The target is allene oxide cyclase from an unclassified Ruegeria bacterium, possibly a single domain of it. Its site consists of an exposed β-strand, neighbouring strands and the loops around them.

Target sequence: MHRGRRFALTFSAALALASTGYAEEALIGCGTTDLLHSNTSIKFVGANPLQAEVGDRRILHWYLEDLTGLYVGSFDVVTTVMGGTSDMGHYVRVDGSFTLPNGNIFVATTTTLNDATDTMSSGNAQEVIDWAVIGGTGDFSEASGVVSIVVPEKGVNHLENRPITLSITC

Starting binder, a 66-residue minibinder: MAKVYEFKADPDAAPEDDPKDPEELIEKVKGLIEELEENSDEDDPRFTIPLSRRNLRELIDILENR

Backbone model:
Amino acid sequence: MHRGRRFALTFSAALALASTGYAEEALIGCGTTDLLHSNTSIKFVGANPLQAEVGDRRILHWYLEDLTGLYVGSFDVVTTVMGGTSDMGHYVRVDGSFTLPNGNIFVATTTTLNDATDTMSSGNAQEVIDWAVIGGTGDFSEASGVVSIVVPEKGVNHLENRPITLSITC
Amino acid sequence: MAKVYEFKADPDAAPEDDPKDPEELIEKVKGLIEELEENSDEDDPRFTIPLSRRNLRELIDILENR
């Protein structure tokens, strides 16, 4: 007895989100949450924004949205050049604060910062930068874990909104 | 006196000839900074450089991510 099998490959993902609109803020909690981020500005404190020197700072403000585009909160970042040289690469301390309706999450990492003028020498692969959760307030007062931020491949897809994953243990 | 350079999205920026590669973007930014500093008051250490959303995103990537 031969029995034919047919797979319907049409997937109707009816996104019920249209019923909610944008009048409601999205909340996040502990666990794993995927968000999108965008930047509206960068401030550079120092003598030359295109040439890093020890003691220079960069300050970013990020808008955070859930995967449906609903506003979640903001993420503020300070990068401080701690040492290194242009030919060996600068190392930086990066401190960040998530400002959310239900509390704050504080994160930090250390990474390498290349001179802006060395734009053609580095790899073409997308990277993921991990940040340690070092504290929180409100719903996140006992938080620990990791925040992972995607660094896009150089020269490819300079999209406004990029992935950020929070993996928070409370 | 520490200088503060703010690069901001300007929704009215005309993006028609946005540079296609990082080196051209850096040269554009150098020129904008020079023009702004040349025309600014020496006692005001704050500079605001408006860019298209695309150019701003690319500049942030260069300055923060390699």
């Amino acid at each position: 007895m031969h029995r034919g099998r047919r797979f319907a490959l049409t997937f109707s993902a009816a996104l019920a989100l249209a019923s909610t609109g944008y009048a409601e803020e999205a909340l996040i909690g502990c666990g794993t949450t995927d968000l999108l981020h965008s930047n509206t500005s960068i401030k550079f404190v120092g003598a030359n924004p295109l040439q890093a020197e020890v003691g220079d700072r960069r300050i970013l403000h990020w808008y955070l949205e859930d995967l449906t585009g609903l506003y979640v909160g903001s993420f503020d970042v300070v990068t401080t050049v701690m040492g290194g040289t242009s030919d060996m690469g600068h190392y930086v301390r990066v401190d960040g604060s998530f400002t959310l309706p239900n509390g704050n999450i504080f994160v930090a990492t250390t990474t390498t910062l290349n001179d802006a003028t060395d734009t053609m020498s580095s790899g073409n692969a997308q990277e993921v930068i991990d940040w340690a959760v070092i504290g929180g307030t409100g719903d996140f007062s006992e938080a620990s874990g990791v925040v992972s931020i995607v660094v896009p491949e150089k020269g490819v897809n300079h999209l406004e909104n990029r992935p950020i994953t929070l993996s928070i243990t409370c | 006196m520490a200088k503060v350079y703010e690069f901001k999205a300007d929704p009215d920026a005309a993006p028609e000839d946005d540079p296609k590669d990082p080196e051209e973007l850096i040269e554009k930014v150098k020129g904008l900074i020079e023009e702004l500093e040349e025309n600014s008051d020496e006692d005001d250490p704050r500079f605001t450089i408006p860019l298209s959303r695309r150019n701003l995103r690319e500049l942030i990537d260069i300055l923060e991510n390699r």

The binder lays one strand along target residues 40 to 46 and rests two helices nearby. All structures and outcomes here are computed, not measured, and real binding may differ. Each step makes replacements in the binder and is compared with the reference, the best design so far.

## Step 1

Q: Does Tyr5→Val + Ile60→Arg weaken or strengthen the association?

A: It greatly weakens the predicted association, leaving no reliable bound structure. In the reference, Tyr5 packs against target Phe44 and Pro49 and hydrogen-bonds to the Ala47 backbone, while Ile60 touches target Asn39 and Ile42. Losing the ring or pushing a charge against Ile42 could each be costly.

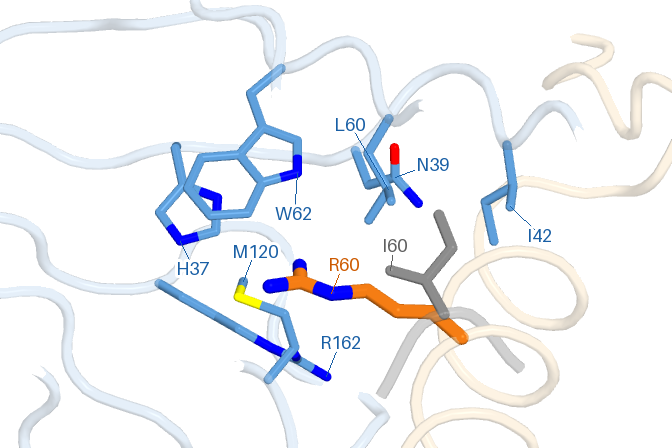
Ile60→Arg near target Asn39, Ile42 and Trp62, with the old side chain gray, the new one orange and target residues blue. Dashes in these pictures mark polar contacts in a single prediction; the text follows the consensus of the predictions, so the two can differ.

## Step 2

Q: Does Asp61→Glu + Leu63→Met help or hurt?

A: It is predicted to help, and both enter the reference. Glu61 preserves the salt bridge to target Arg162. Met63 keeps a backbone hydrogen bond to target Arg58 and adds packing against Ile42, Phe44 and Arg58. Flexible methionine may fit this largely nonpolar patch better, though Glu61 could also contribute.

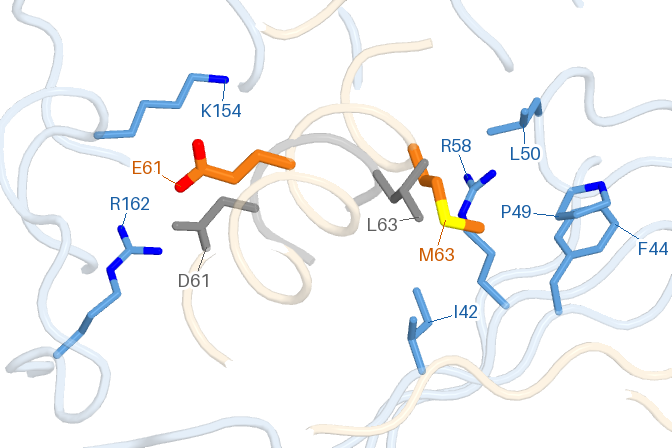
Leu63→Met + Asp61→Glu with target Ile42, Phe44, Arg58 and Arg162.

## Step 3

Q: If we introduce Glu6→Lys + Ile26→Thr, should the binder improve?

A: No, expect a steep decline. Glu6 lies against target Ser41 and Lys43; Lys6 retains only Lys43, plausibly an unwelcome positive neighbour. Position 26, in the first helix, only grazes target Leu50 either way.

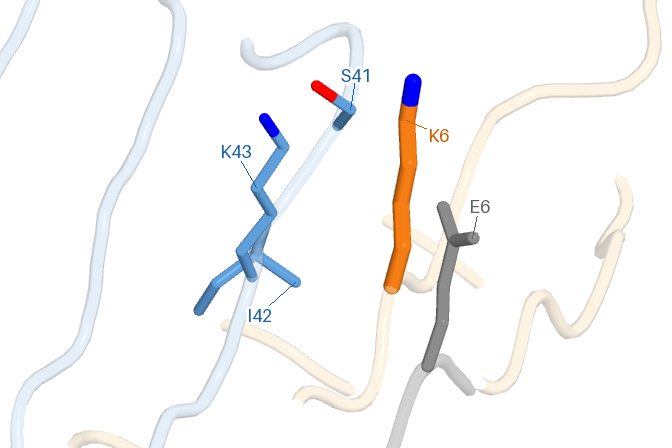
Glu6→Lys beside target Ser41 and Lys43.

## Step 4

Q: Is Lys3→Ile + Glu6→Gln neutral for binding?

A: No, it is predicted to be detrimental. Ile3 keeps the backbone hydrogen bond to target Gly46. Gln6 still touches target Lys43 but loses Ser41, and removing the negative charge beside that lysine may matter.

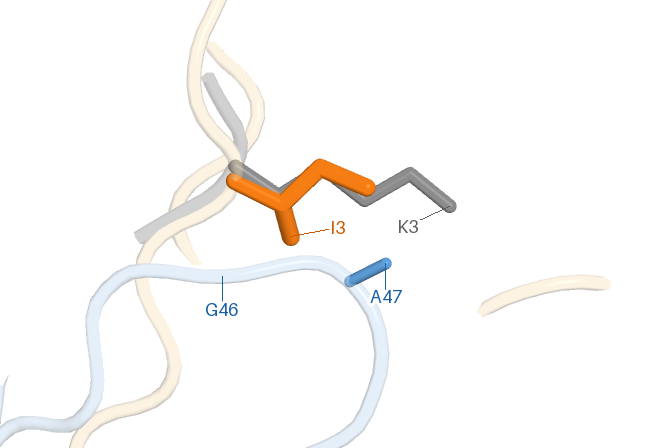
Lys3→Ile near target Gly46 and Ala47.

## Step 5

Q: Does Val4→Leu + Met63→Glu strengthen or weaken binding?

A: It weakens it in the model. Strand position 4 shifts from target Val45 to Lys43. Glu63 gains a salt bridge with target Arg58 but loses Phe44, and an ion pair may be poor compensation for placing charge against Ile42.

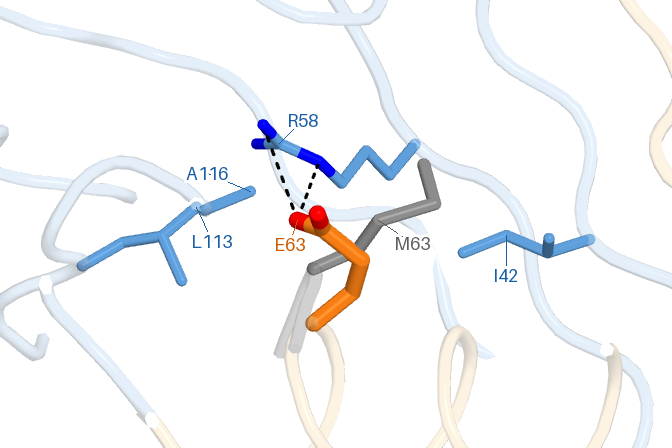
Met63→Glu near target Ile42 and Arg58, with the old binder laid onto the new pose.

## Step 6

Q: Does Ile26→Val + Ile33→Met help or hurt?

A: Neither, by prediction, so the reference stands. In the first helix, Val26 still just brushes target Leu50, and Met33 takes over the packing on target Pro49. These similar hydrophobic residues appear interchangeable here.

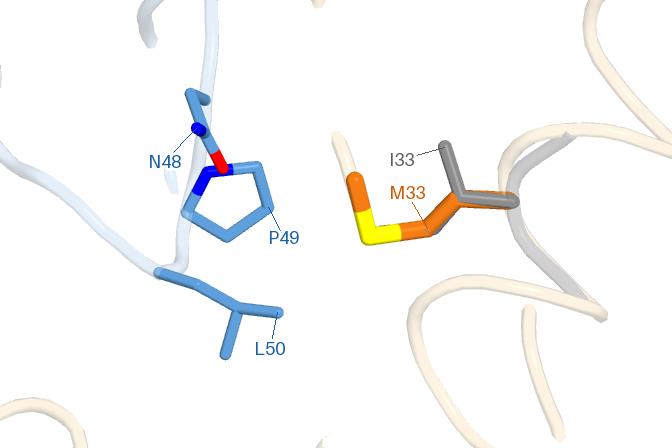
Ile33→Met beside target Pro49 and Leu50.

## Step 7

Q: Should we expect improvement from Lys30→Arg + Leu56→Gln?

A: No, expect a decline. Arg30 rests on target Leu50 as lysine does. In the second helix, Gln56 trades leucine's packing on target Thr40 for a hydrogen bond to its backbone, which may not repay the cost of taking an amide out of water.

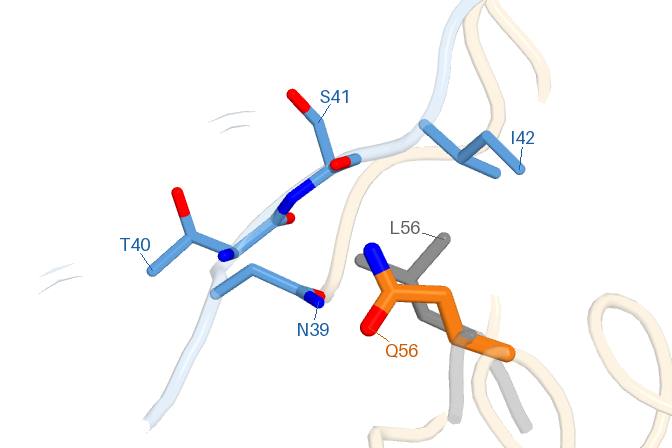
Leu56→Gln near target Thr40 and Ile42.

## Step 8

Q: Is Ala2→Val + Arg53→His a neutral change?

A: Yes, it is computed to be neutral, and the reference stays. Position 2 has little contact with target Val45 in either form. His53 still packs against target Glu160 but loses the salt bridge, suggesting that this ion pair contributes little.

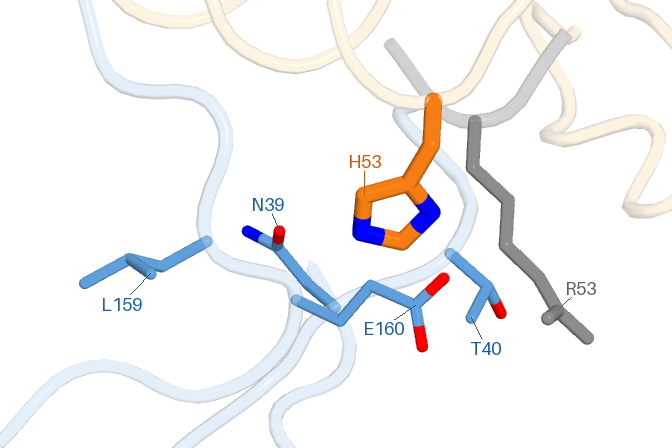
Arg53→His near target Leu159 and Glu160.

## Step 9

Q: Does Tyr5→Phe + Phe7→Tyr weaken or strengthen the association?

A: The predicted association weakens sharply. Both rings keep their packing, position 5 on target Phe44 and Pro49, position 7 on Ile42 and Pro49, and the strand stays paired. However, Phe5 lacks the hydroxyl to bond with the target Ala47 backbone, while Tyr7 brings one into nonpolar surroundings. Either could explain the loss.

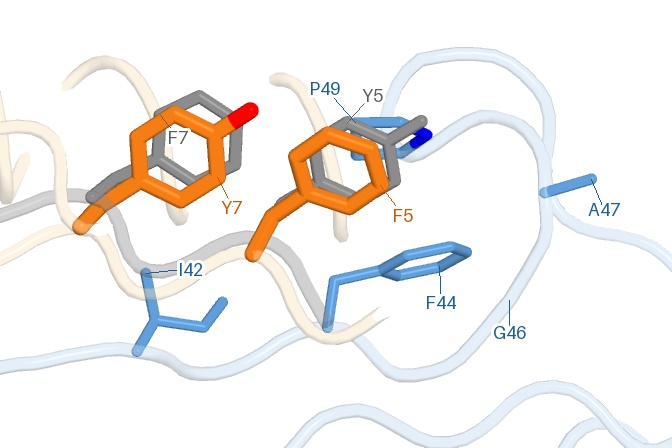
Tyr5→Phe + Phe7→Tyr with target Ile42, Phe44, Ala47 and Pro49.

## Step 10

Q: Does Arg53→Pro + Arg57→Leu help or hurt?

A: Neither, according to the model, and neither is kept. Pro53 gives up target Glu160 altogether, while Leu57 packs on target His158 and Leu159 as arginine does. Again, the salt bridge looks dispensable.

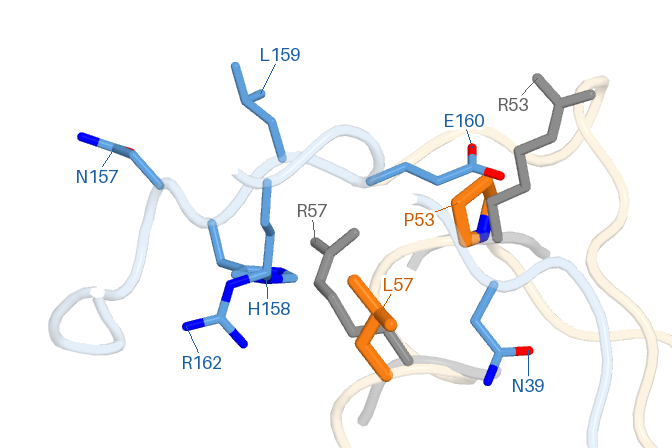
Arg57→Leu + Arg53→Pro near target His158, Leu159 and Glu160.

## Step 11

Q: If we introduce Arg57→Ala + Asn65→Arg, should the binder improve?

A: Yes, improvement is expected, and this becomes the reference. Ala57 keeps target Leu159 but loses His158. Asn65 only skims target Met120, whereas Arg65 approaches the like-charged target Lys154. Binder Arg66 also switches its backbone hydrogen bond from target His90 to Ala52. These contacts do not readily explain the gain.

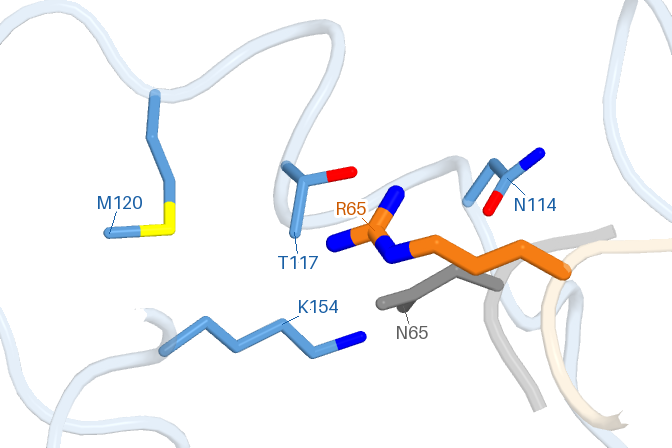
Asn65→Arg near target Met120 and Lys154.

## Step 12

Q: Is Phe7→Ile + Glu64→Arg neutral for binding?

A: No, the model finds it detrimental. Ile7 keeps its backbone pairing and packing with target Ile42 but no longer reaches Pro49, suggesting that the larger ring is useful. Position 64 makes only glancing contacts either way, though its charge reverses near target Arg58.

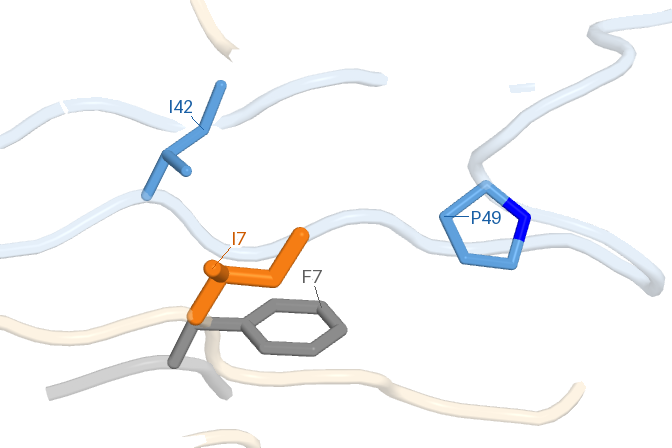
Phe7→Ile with target Ile42 and Pro49.

## Step 13

Q: Does Glu6→Ile + Glu64→Asn strengthen or weaken binding?

A: Predicted binding is far weaker. Ile6 still touches target Lys43, and Asn64 settles against target Leu113, but binder Ala9 loses its backbone hydrogen bond to target Thr40. Removing acidic groups near target Lys43 and Arg58 may be unfavourable.

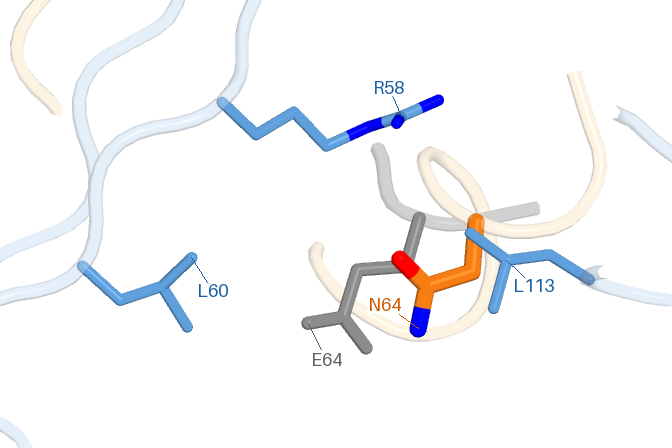
Glu64→Asn near target Arg58, Leu60 and Leu113.

## Step 14

Q: Does Arg54→Trp + Leu56→Met help or hurt?

A: It is expected to hurt. Arg54 is at the fringe of target Leu159, and Trp54 finds no lasting contact. Met56 leaves target Thr40 for Ser41 and Leu159. As in step 7, leucine's fit against Thr40 may be what is missed.

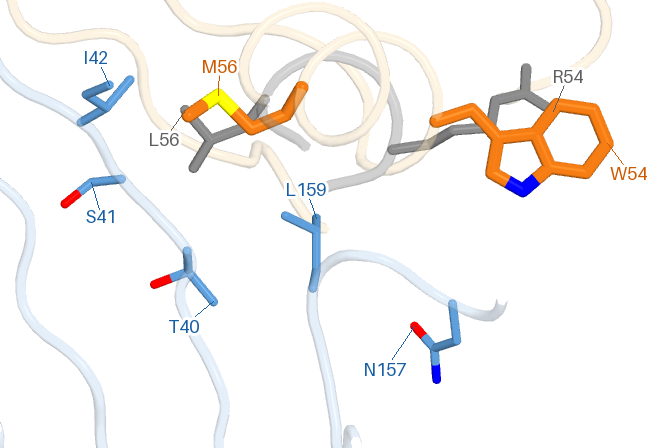
Leu56→Met + Arg54→Trp near target Thr40, Ser41 and Leu159.

## Step 15

Q: Should we expect improvement from Ala9→Ile + Ile60→Met?

A: Yes, improvement is expected, and both are carried forward. Ile9 retains alanine's backbone bond and packing with target Thr40. Ile60 touches target Ile42 and Leu60; Met60 also reaches Trp62, His158 and Leu159. Fuller occupation of this hydrophobic pocket is a likely explanation, although the replacements are not tested separately.

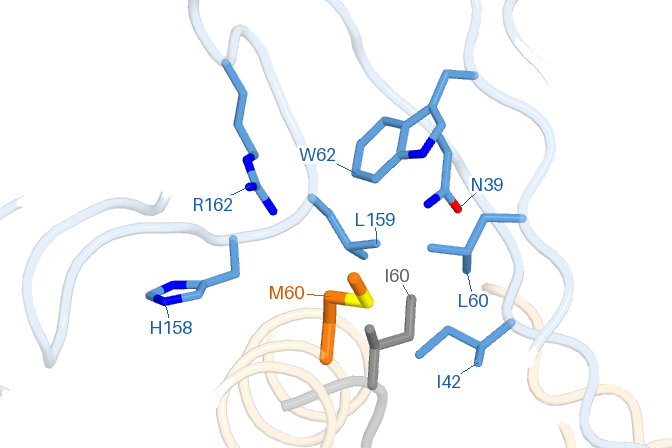
Ile60→Met among target Ile42, Leu60, Trp62, His158 and Leu159.

## Step 16

Q: Is Glu6→Arg + Glu64→Asp a neutral change?

A: No, it is predicted to be highly detrimental. Arg6 puts positive charge against target Lys43. In the current reference, Glu64 packs on target Val151 and forms a salt bridge with Arg162; the shorter Asp64 loses both and pairs with target Arg58. Repulsion and reduced reach may both contribute.

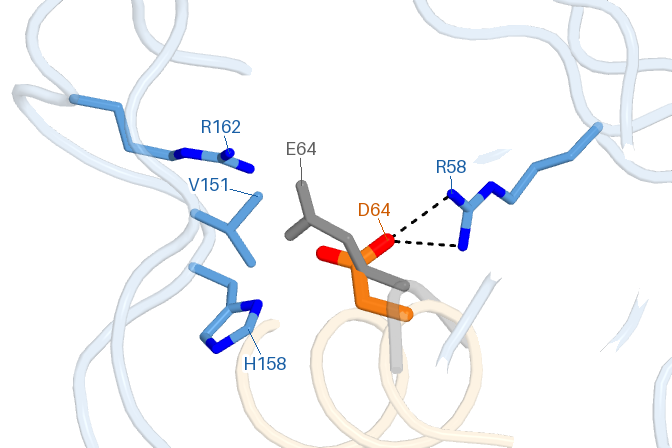
Glu64→Asp with target Arg58, Val151 and Arg162.

## Step 17

Q: Does Glu16→Ser + Pro19→Ala weaken or strengthen the association?

A: It strengthens the modelled association and becomes the reference. Both positions lie in a binder loop with no persistent target contact before or after, so the interface offers no explanation. An effect on the binder's own fold or charge is possible.

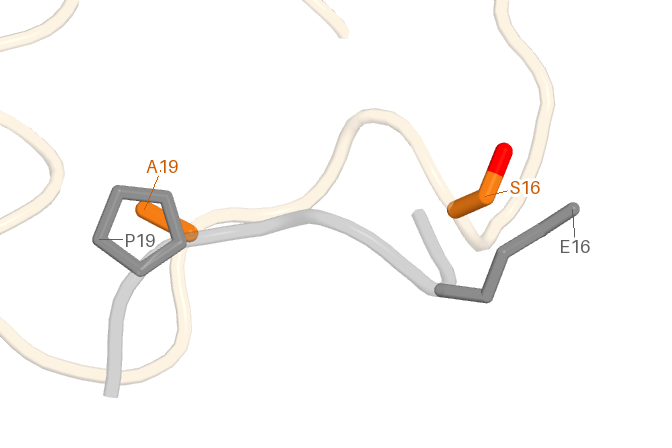
Glu16→Ser + Pro19→Ala, with no target residue close enough to draw.

## The overall design

The best design comes from step 17 and carries Ala9→Ile + Glu16→Ser + Pro19→Ala + Arg57→Ala + Ile60→Met + Asp61→Glu + Leu63→Met + Asn65→Arg. It is predicted to bind far better than the start, with a confidently modelled interface.

Final binder: MAKVYEFKIDPDAAPSDDAKDPEELIEKVKGLIEELEENSDEDDPRFTIPLSRRNLAELMEIMERR

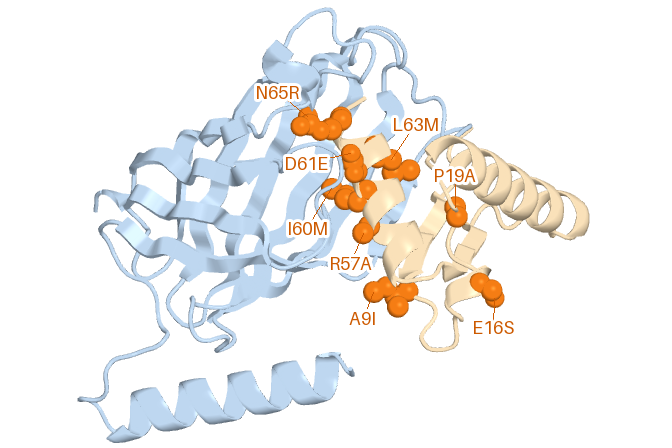
The final complex, with the target pale blue, the binder pale orange and side chains that differ from the start as orange spheres.

## What the target wants

The predictions favor a binder strand whose positions 3, 5, 7 and 9 pair with the backbone of target Gly46, Phe44, Ile42 and Thr40. They favor tyrosine at 5, bonded to target Ala47, phenylalanine at 7 against target Pro49, and glutamate at 6 beside target Lys43. Every variant lacking that glutamate fares worse, though each also carries another replacement.

On the second helix, they favor leucine at 56 against target Thr40 and methionines at 60 and 63 around target Ile42, with Met60 extending to Trp62 and Leu159. Glutamates at 61 and 64 suit the basic surroundings of target Lys154 and Arg162. In the final model, Arg65 hydrogen-bonds to the backbone of target Gly123, Ala125 and Pro152. Positions 33, 53 and 57 appear tolerant.

Because replacements come in pairs, individual lessons remain inferences. The predictions argue against positive charge at 6, charged side chains at 60 or 63, replacing Leu56 or Glu64, and shrinking the rings at 5 and 7 or moving the hydroxyl between them.